Engineer: The target is an HMG box domain-containing protein from Gigasporaceae, possibly just one domain of it. The site combines a helical stretch near its N-terminus with strands and loops further along the chain.

Target sequence: MAFEEYSGLQVLASSTYDDITLQLVKDNFESYYVKSMHTLEIFNVPDVNEILNLRNGSTVAPNCFILFRRQMQSCVSNIGLRIGRGALSKHISRIWKELGKTDPNLVYSFKDVANNVARNFNNKKLRFKMVESPYTE

Starting minibinder: MKTIAELALEAQEEAEKKYDETQEILSKIKNEKEREKLEKKVRKHYLEITLILMDIYEKAKNK

Predicted complex (target, then binder):
């Protein structure tokens, strides 16, 4: 009996660098995980409101890769993996590129969140300008 | 006498049985958000156990 039948994990992207292998995997229930060796951390597409609440004073909306990197960094931190910031950035970039081929729907999910966040940032910025400027421009 | 590889396979079968029993219990939780959160958390831990047992099996079967 093959152990692959028990795990049911599909490797979507893999990066090996500096003796660390970091993977993004999907189970049979469409749940995503960041995997390092035997450790899994649940990986989520962020909620739009979560991102808006974290950047209350910011006028710069994150793009889809920045959102993806944030989620990956959170998972890696929760795993407790000791990895340099440069090496981690390389892992994340490689995984993002491969993901575009293996699970484009997940990439589109990040793009949709980024677009919705950007729309709300632009609307907030426009409304703030109109309130703050009592003079005719 | 069972090999380490055979013991790993047996451990996996028992883990799957316990996992299925646990998921059945969770299926009775009425709050959908809470149920799904717990199901995913239990599944994560089960998959980690499976990954460990797979590693043990692969290393042992060459003996």
């Amino acid at each position: 009996m093959a152990f692959e039948e028990y795990s049911g994990l599909q490797v979507l992207a893999s990066s090996t660098y500096d003796d660390i292998t970091l993977q993004l995997v999907k189970d049979n229930f469409e749940s995503y995980y960041v995997k390092s060796m035997h450790t899994l951390e649940i990986f989520n597409v962020p909620d739009v409101n979560e991102i808006l609440n974290l950047r209350n004073g910011s006028t710069v909306a994150p793009n889809c890769f920045i959102l993806f990197r944030r989620q990956m960094q959170s998972c890696v931190s929760n795993i407790g993996l000791r990895i340099g910031r440069g090496a981690l950035s390389k892992h994340i970039s490689r995984i993002w590129k491969e993901l575009g081929k293996t699970d484009p729907n997940l990439v589109y999910s990040f793009k949709d969140v980024a677009n919705n966040v950007a729309r709300n940032f632009n609307n907030k910025k426009l409304r703030f300008k109109m309130v703050e400027s009592p003079y005719t421009e | 006498m069972k090999t380490i590889a055979e013991l790993a396979l047996e451990a996996q079968e028992e883990a799957e049985k316990k996992y299925d029993e646990t998921q059945e219990i969770l299926s009775k939780i009425k709050n959908e958000k809470e149920r799904e959160k717990l199901e995913k958390k239990v599944r994560k831990h089960y998959l980690e156990i499976t990954l460990i047992l797979m590693d043990i099996y692969e290393k042992a079967k060459n003996k």

Analyst: Every structure and outcome here is computed rather than measured, with binding judged from predicted complexes. The 63-residue binder meets the site with two helices. Each mutant is compared with the parent sequence, meaning the best design up to that point.

Engineer: How's binding affected by the binder mutation E39->Q?

Analyst: It isn't, really, in the prediction. Position 39 on helix 2 makes no steady target contact as either glutamate or glutamine, which probably explains why its charge matters little. The parent sequence stays.

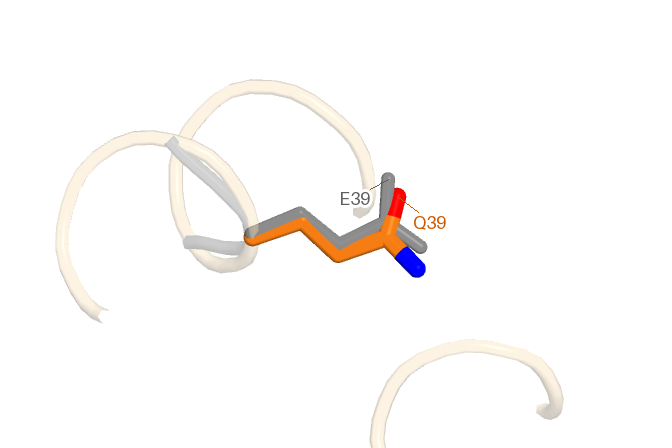
E39->Q, with the old side chain gray and the new one orange; target residues, blue in these close-ups, are too distant to appear here. Each close-up shows one of several predicted models, with close polar atoms joined by dashes; the discussion ignores those that don't recur across predictions.

Engineer: Is the K44->L mutant worse at binding than the parent sequence?

Analyst: Yes, it is predicted to be worse, and is dropped. On helix 2, K44 lies against target Y33, L40 and I42 and hydrogen-bonds to the L40 backbone. Leucine keeps those neighbours and adds target E41, but its side chain cannot make that bond, a likely cause of the decline. Binder K40 also loses target I42.

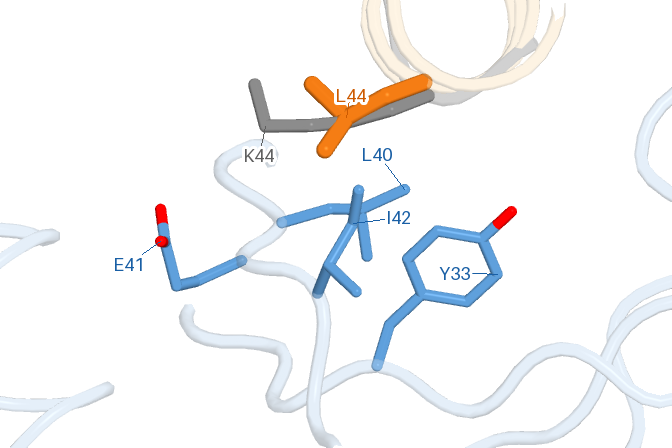
K44->L beside target Y33, L40, E41 and I42.

Engineer: Should R43->E with L51->F and D55->N be considered a gain-of-binding mutant?

Analyst: No, it loses a great deal of predicted binding and cannot be placed reliably on the target. In the parent sequence, which stays, R43 forms a salt bridge with target D27, L51 nestles among target L9, K35, H38 and L40, and D55 hydrogen-bonds to that H38. Glutamate could repel D27, but the three helix 2 changes cannot be separated.

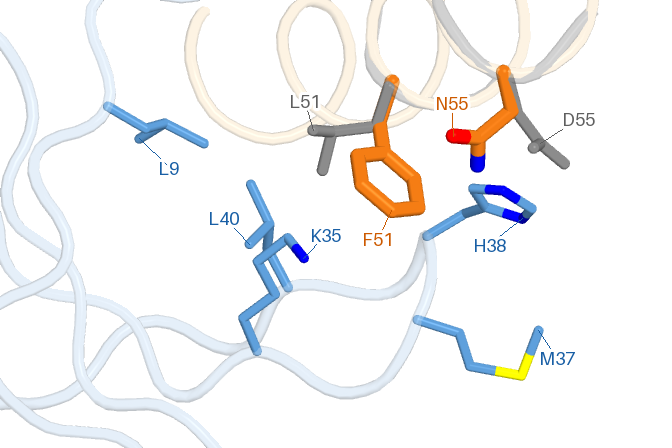
L51->F and D55->N laid onto the parent pose, with target L9, K35, M37, H38 and L40.

Engineer: Does E16->Q leave binding intact?

Analyst: Yes, predicted binding is essentially untouched. Both side chains reach from helix 1 to rest against target Y6, so that contact seems not to need a negative charge. The mutation is not carried forward.

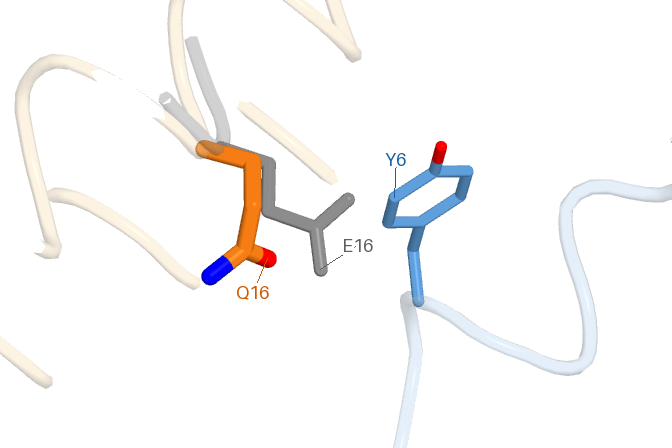
E16->Q beside target Y6.

Engineer: Does the mutant with E16->L, K44->P and Y57->F still hold onto the target as well as before?

Analyst: No, it is expected to hold on far less well, and is discarded. Its placement is uncertain. Originally, E16 touches target Y6, Y57 touches target F3, and K44 bonds to the target L40 backbone. Proline cannot supply that bond and may distort helix 2, though the other mutations could contribute.

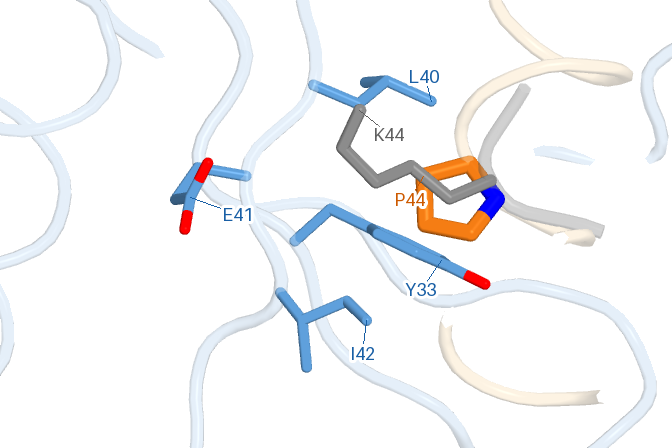
K44->P laid onto the parent pose, with target Y33, L40, E41 and I42.

Engineer: How's binding affected by K40->M, L51->F and Y57->W together?

Analyst: Very negatively, the prediction says, so none is kept. Along helix 2, M40 still meets target I42, F51 adds target S7 to leucine's contacts, and W57 reaches target M1 as well as F3. However, binder T50 loses target S7, and D55 loses its hydrogen bond to target H38. The larger rings may displace their neighbours, so touching more residues need not mean a better fit.

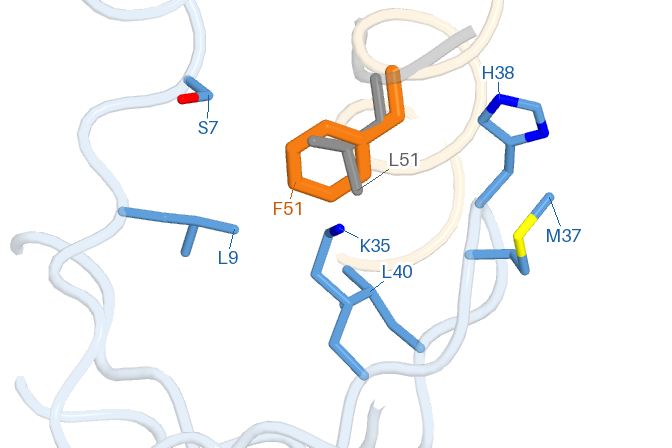
L51->F among target S7, L9, K35, M37, H38 and L40.

Engineer: Is the mutant with Q12->Y, L51->I and M54->S a worse binder than the parent sequence?

Analyst: Yes, it is computed to be worse, and is set aside. On helix 1, Y12 keeps glutamine's contact with target F3 but loses Y6. I51 and S54 keep their predecessors' partners, yet binder R43 loses its hydrogen bond to target S31, L47 loses target S7, and T50 loses target Y6. The altered shapes may shift how the helices sit.

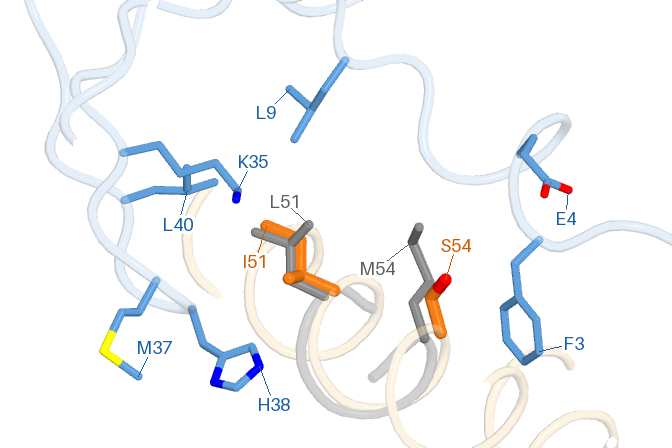
L51->I and M54->S with target residues including F3, L9, K35, H38 and L40.

Engineer: Do R43->L, L53->F and D55->Q make a gain-of-binding mutant?

Analyst: No, modelled binding falls sharply, with no dependable arrangement of the complex. Leucine cannot reproduce arginine's polar bonds to target D27 and S31. That is a plausible cause, but L53, beside target F3, and D55, bonded to target H38, change too. The parent sequence stands.

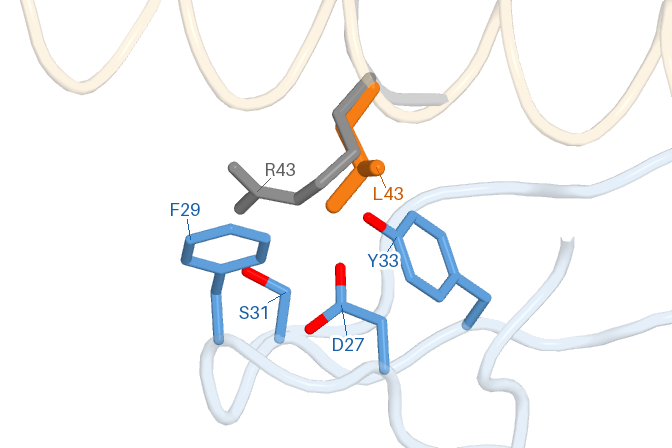
R43->L laid onto the parent pose, with target D27, F29, S31 and Y33.

Engineer: Does combining E13->F, E48->A and L51->E leave binding intact?

Analyst: No, it severely impairs predicted binding and is rejected; the new contacts are unresolved. E13 on helix 1 only grazes target M1 and Y6, whereas E48 on helix 2 lies along target T39 and L40 and bonds to the L40 backbone. Alanine gives up that reach, while glutamate at 51 brings charge into a largely nonpolar contact. Either could be costly.

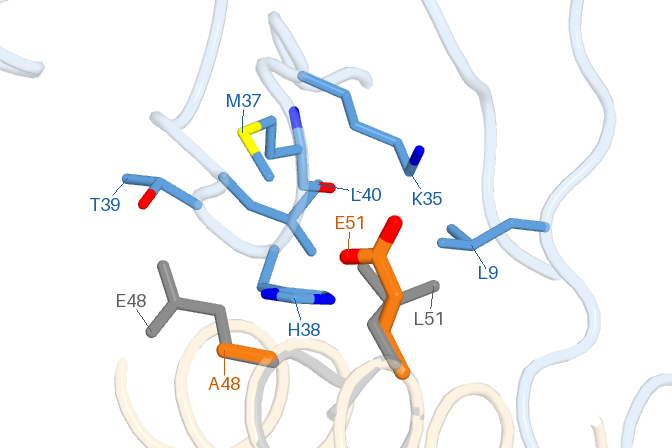
L51->E and E48->A laid onto the parent pose, with target L9, K35, M37, H38, T39 and L40.

Engineer: With R43->N alone, does the binder hold on as well as before?

Analyst: No, its predicted hold is far weaker, so arginine stays. R43 pairs with target D27, hydrogen-bonds to S31 and leans on F29. The shorter, neutral asparagine merely brushes target F29 and Y33, and binder E16, K40 and L47 lose contacts too. This single change suggests that arginine's reach and charge help anchor the wider interface.

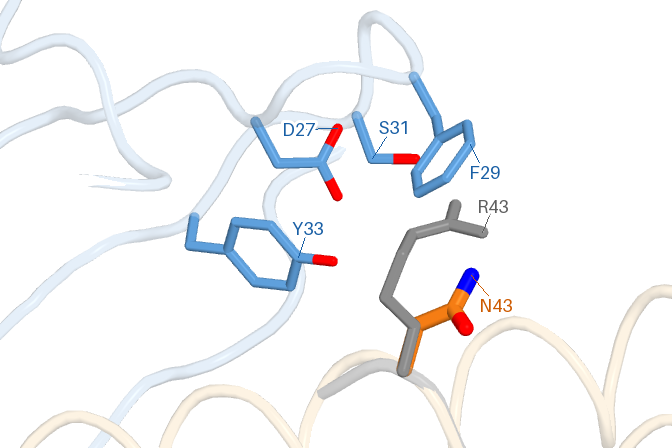
R43->N beside target D27, F29, S31 and Y33.

Engineer: How's binding affected by E16->R, T50->I and M54->W?

Analyst: Positively, in the prediction, and this mutant becomes the parent sequence. On helix 2, I50 keeps threonine's contacts with target Y6 and S7 while offering a more hydrophobic surface. W54 spreads across target A2, F3 and Y6, where methionine meets only F3. R16 makes no steady contact, giving up glutamate's touch on Y6.

Elsewhere, binder A8 gains a backbone hydrogen bond to target Y6, and binder L9 trades target F3 for M1 and Y6. Binder Q12 loses F3, and K40 loses target I42. Better enclosure of the Y6 ring may explain the gain, but no one mutation can take the credit.

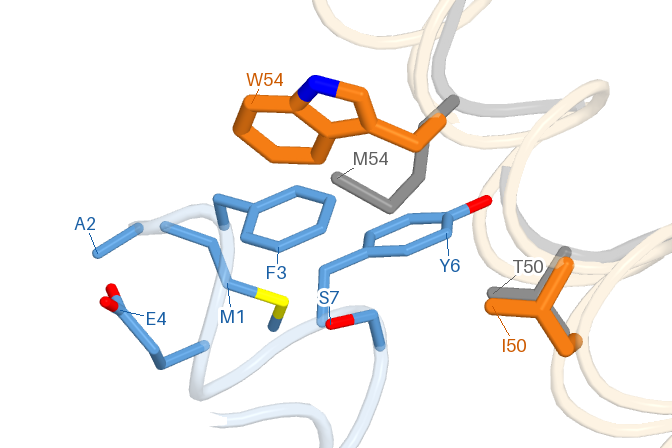
M54->W and T50->I with target M1, A2, F3, E4, Y6 and S7.

Engineer: Is the mutant with A8->R, L9->I and L53->F worse at binding than this new parent sequence?

Analyst: Yes, it is predicted to be far worse, with no trustworthy placement, and is dropped. Binder A8 and L9 on helix 1 and L53 on helix 2 all contact target Y6. Larger side chains at 8 and 53 might crowd that ring or disturb how the helices fit together.

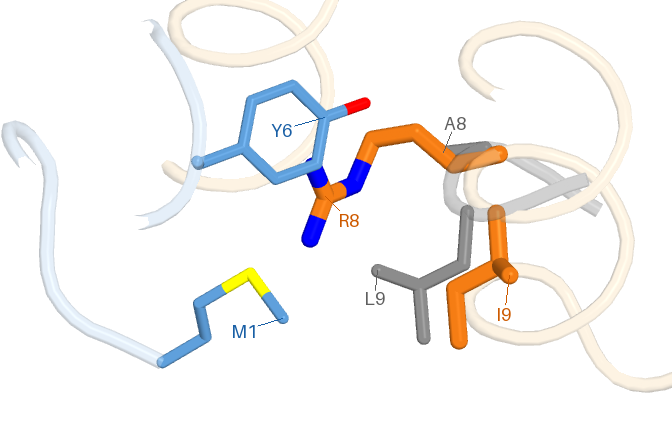
L9->I and A8->R laid onto the parent pose, with target M1 and Y6.

Engineer: Should Q12->R with Y19->F and L53->Y count as a gain-of-binding mutant?

Analyst: No, computed binding drops steeply, and the parent sequence stays. Q12 lies against target Y6 and bonds to its backbone, L53 also meets Y6, and Y19 on helix 1 skims target F29. Crowding around Y6 is again possible, but the mutant's position is too uncertain to show it.

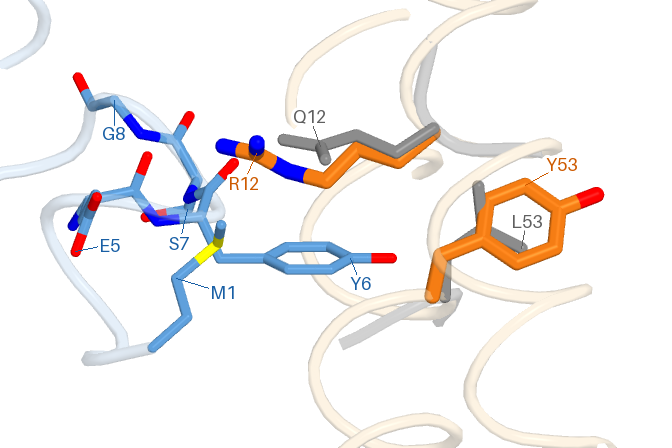
Q12->R and L53->Y laid onto the parent pose, with target M1, E5, Y6, S7 and G8.

Engineer: Does L9->K in the binder leave binding intact?

Analyst: Yes, modelled binding is about the same. Lysine keeps target M1, perhaps through its long hydrocarbon stem, but loses Y6, and binder Y57 loses a hydrogen bond to the M1 backbone. Those contacts appear dispensable here. The parent sequence retains leucine.

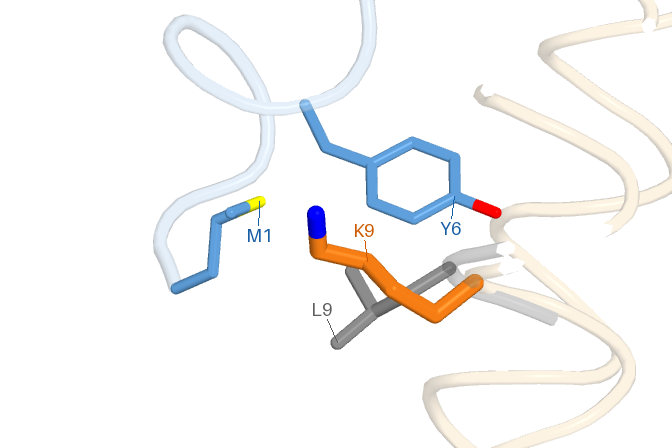
L9->K beside target M1 and Y6.

Engineer: Does the L51->A mutant still hold onto the target as well as before?

Analyst: No, it is predicted to hold on far less well, and no reliable complex emerges. Leucine, which stays, fits among target F3, K35, H38 and L40, linking the N-terminal helix to the strand region. Alanine's lone methyl group would probably leave a gap at that junction.

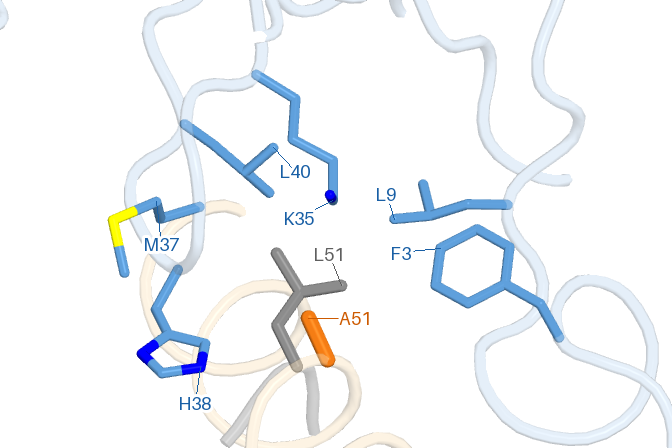
L51->A laid onto the parent pose, with target F3, L9, K35, M37, H38 and L40.

Engineer: How's binding affected by D55->P?

Analyst: Negatively, as modelled, so it is not kept. Aspartate rests against target H38, which proline hardly reaches. Binder L9 and Q12 return to target F3 and K40 to target I42, while A8 and Q12 lose their hydrogen bonds to target Y6 and binder L9 leaves it too. Proline lacks a backbone NH and may bend helix 2, which could explain such distant effects.

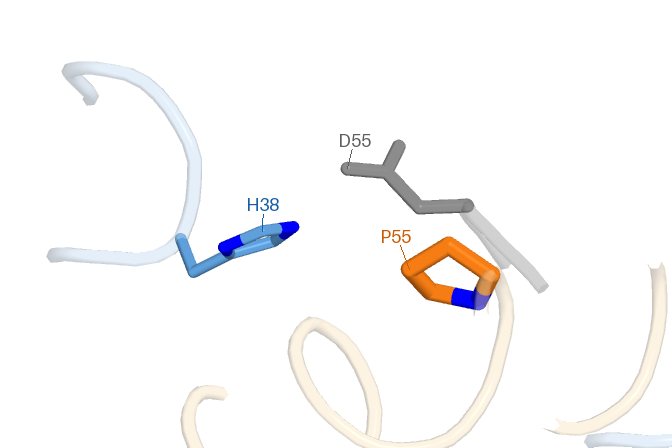
D55->P beside target H38.

Engineer: Is the Y19->I mutant worse at binding than the parent sequence?

Analyst: No, it is predicted to be better, and becomes the parent sequence. Tyrosine only skims target F29, whereas isoleucine settles against it. Binder Q23 also reaches F29, and R16 now hydrogen-bonds to the backbone of target E5 and Y6. The smaller hydrophobic side chain seems to let helix 1 sit more snugly.

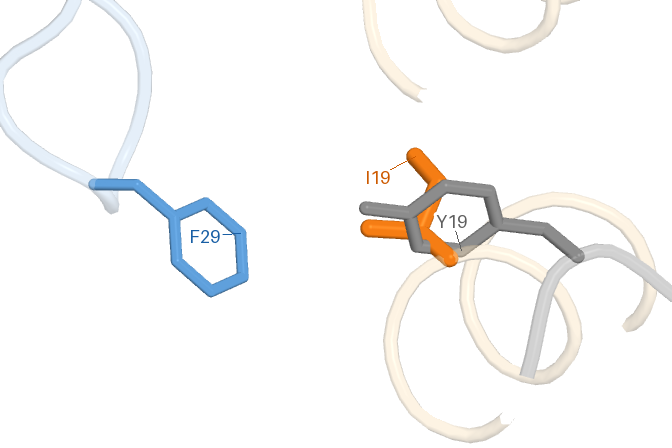
Y19->I beside target F29.

Engineer: Should E48->S be considered a gain-of-binding mutant?

Analyst: No, it loses predicted binding, so glutamate stays. E48 contacts target T39 and L40 and bonds to the L40 backbone. Serine, apparently too short, only grazes target H38 and L40. Binder L47 also loses L40, and D55 its hydrogen bond to H38. New contacts from binder K40 to target I42 and N44, and a salt bridge from binder K44 to target E41, do not compensate.

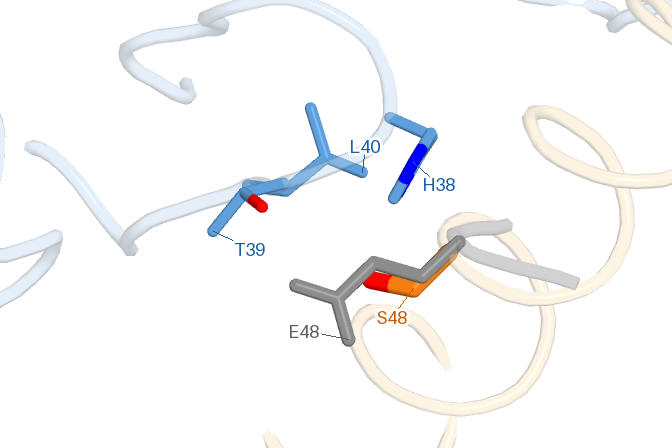
E48->S beside target H38, T39 and L40.

Engineer: Do R16->K, L53->M and Y57->P together leave binding intact?

Analyst: No, they greatly impair predicted binding and are not kept. K16 loses arginine's bonds to target E5 and Y6. M53 scarcely meets Y6, where L53 offers packing and a backbone hydrogen bond, and P57 loses tyrosine's contacts with target M1 and Y6. Binder A8 and L9 let go too, although Q12 gains a bond to Y6 and K40 regains target I42. The enclosure around Y6 seems to open, with no single mutation isolated as the cause.

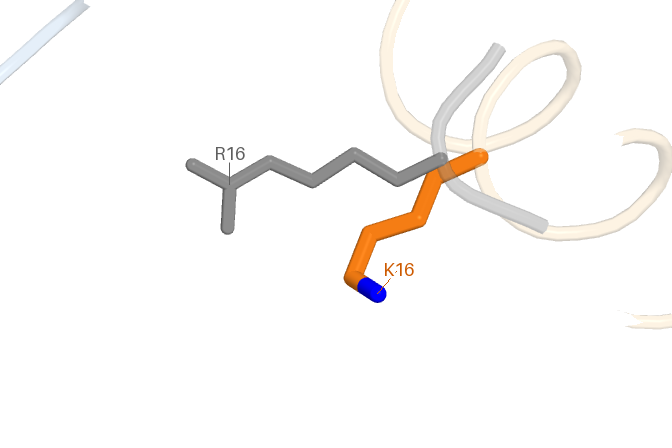
R16->K with the old binder laid onto the new pose and no target residue near enough to draw.

Engineer: Which design is best overall?

Analyst: The one carrying E16->R, Y19->I, T50->I and M54->W. It is predicted to bind better than the start, and its interface is modelled with confidence.

Final sequence: MKTIAELALEAQEEARKKIDETQEILSKIKNEKEREKLEKKVRKHYLEIILILWDIYEKAKNK

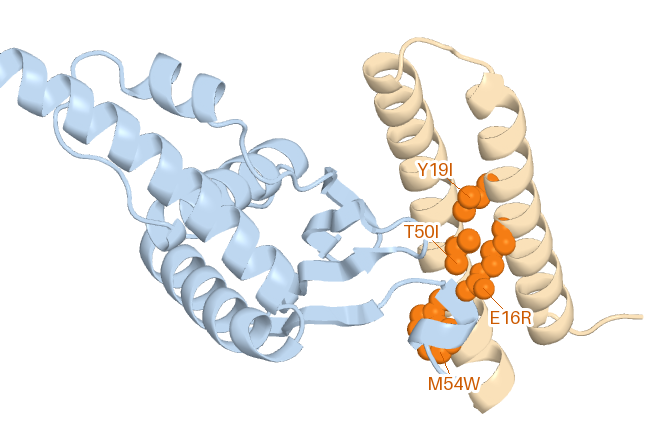
The final complex, with the target pale blue, the binder pale orange and side chains that differ from the start as orange spheres.

Engineer: What does this target want from a binder?

Analyst: Along the target's strands, the predictions favor long polar side chains on helix 2: R43 for target D27 and S31, and K44 and E48 for the target L40 backbone. Beside them, they favor leucine at 51, among target F3, K35, H38 and L40. Single mutations support all four positions, most strongly 43 and 51, and also support a compact hydrophobic isoleucine at 19 against target F29.

Around target Y6, they favor a hydrophobic and aromatic enclosure from binder I50, L53, W54 and Y57, with hydrogen bonds from Q12, R16 and the A8 backbone, though this evidence comes from combined mutations. Binder positions 39 and 9 tolerate the single changes tried, as does 16 in the starting design.

The predictions argue against shortening 43, 48 or 51, removing the polar tip at 44, or putting proline in helix 2, and more tentatively against aromatic bulk at 51 or 53.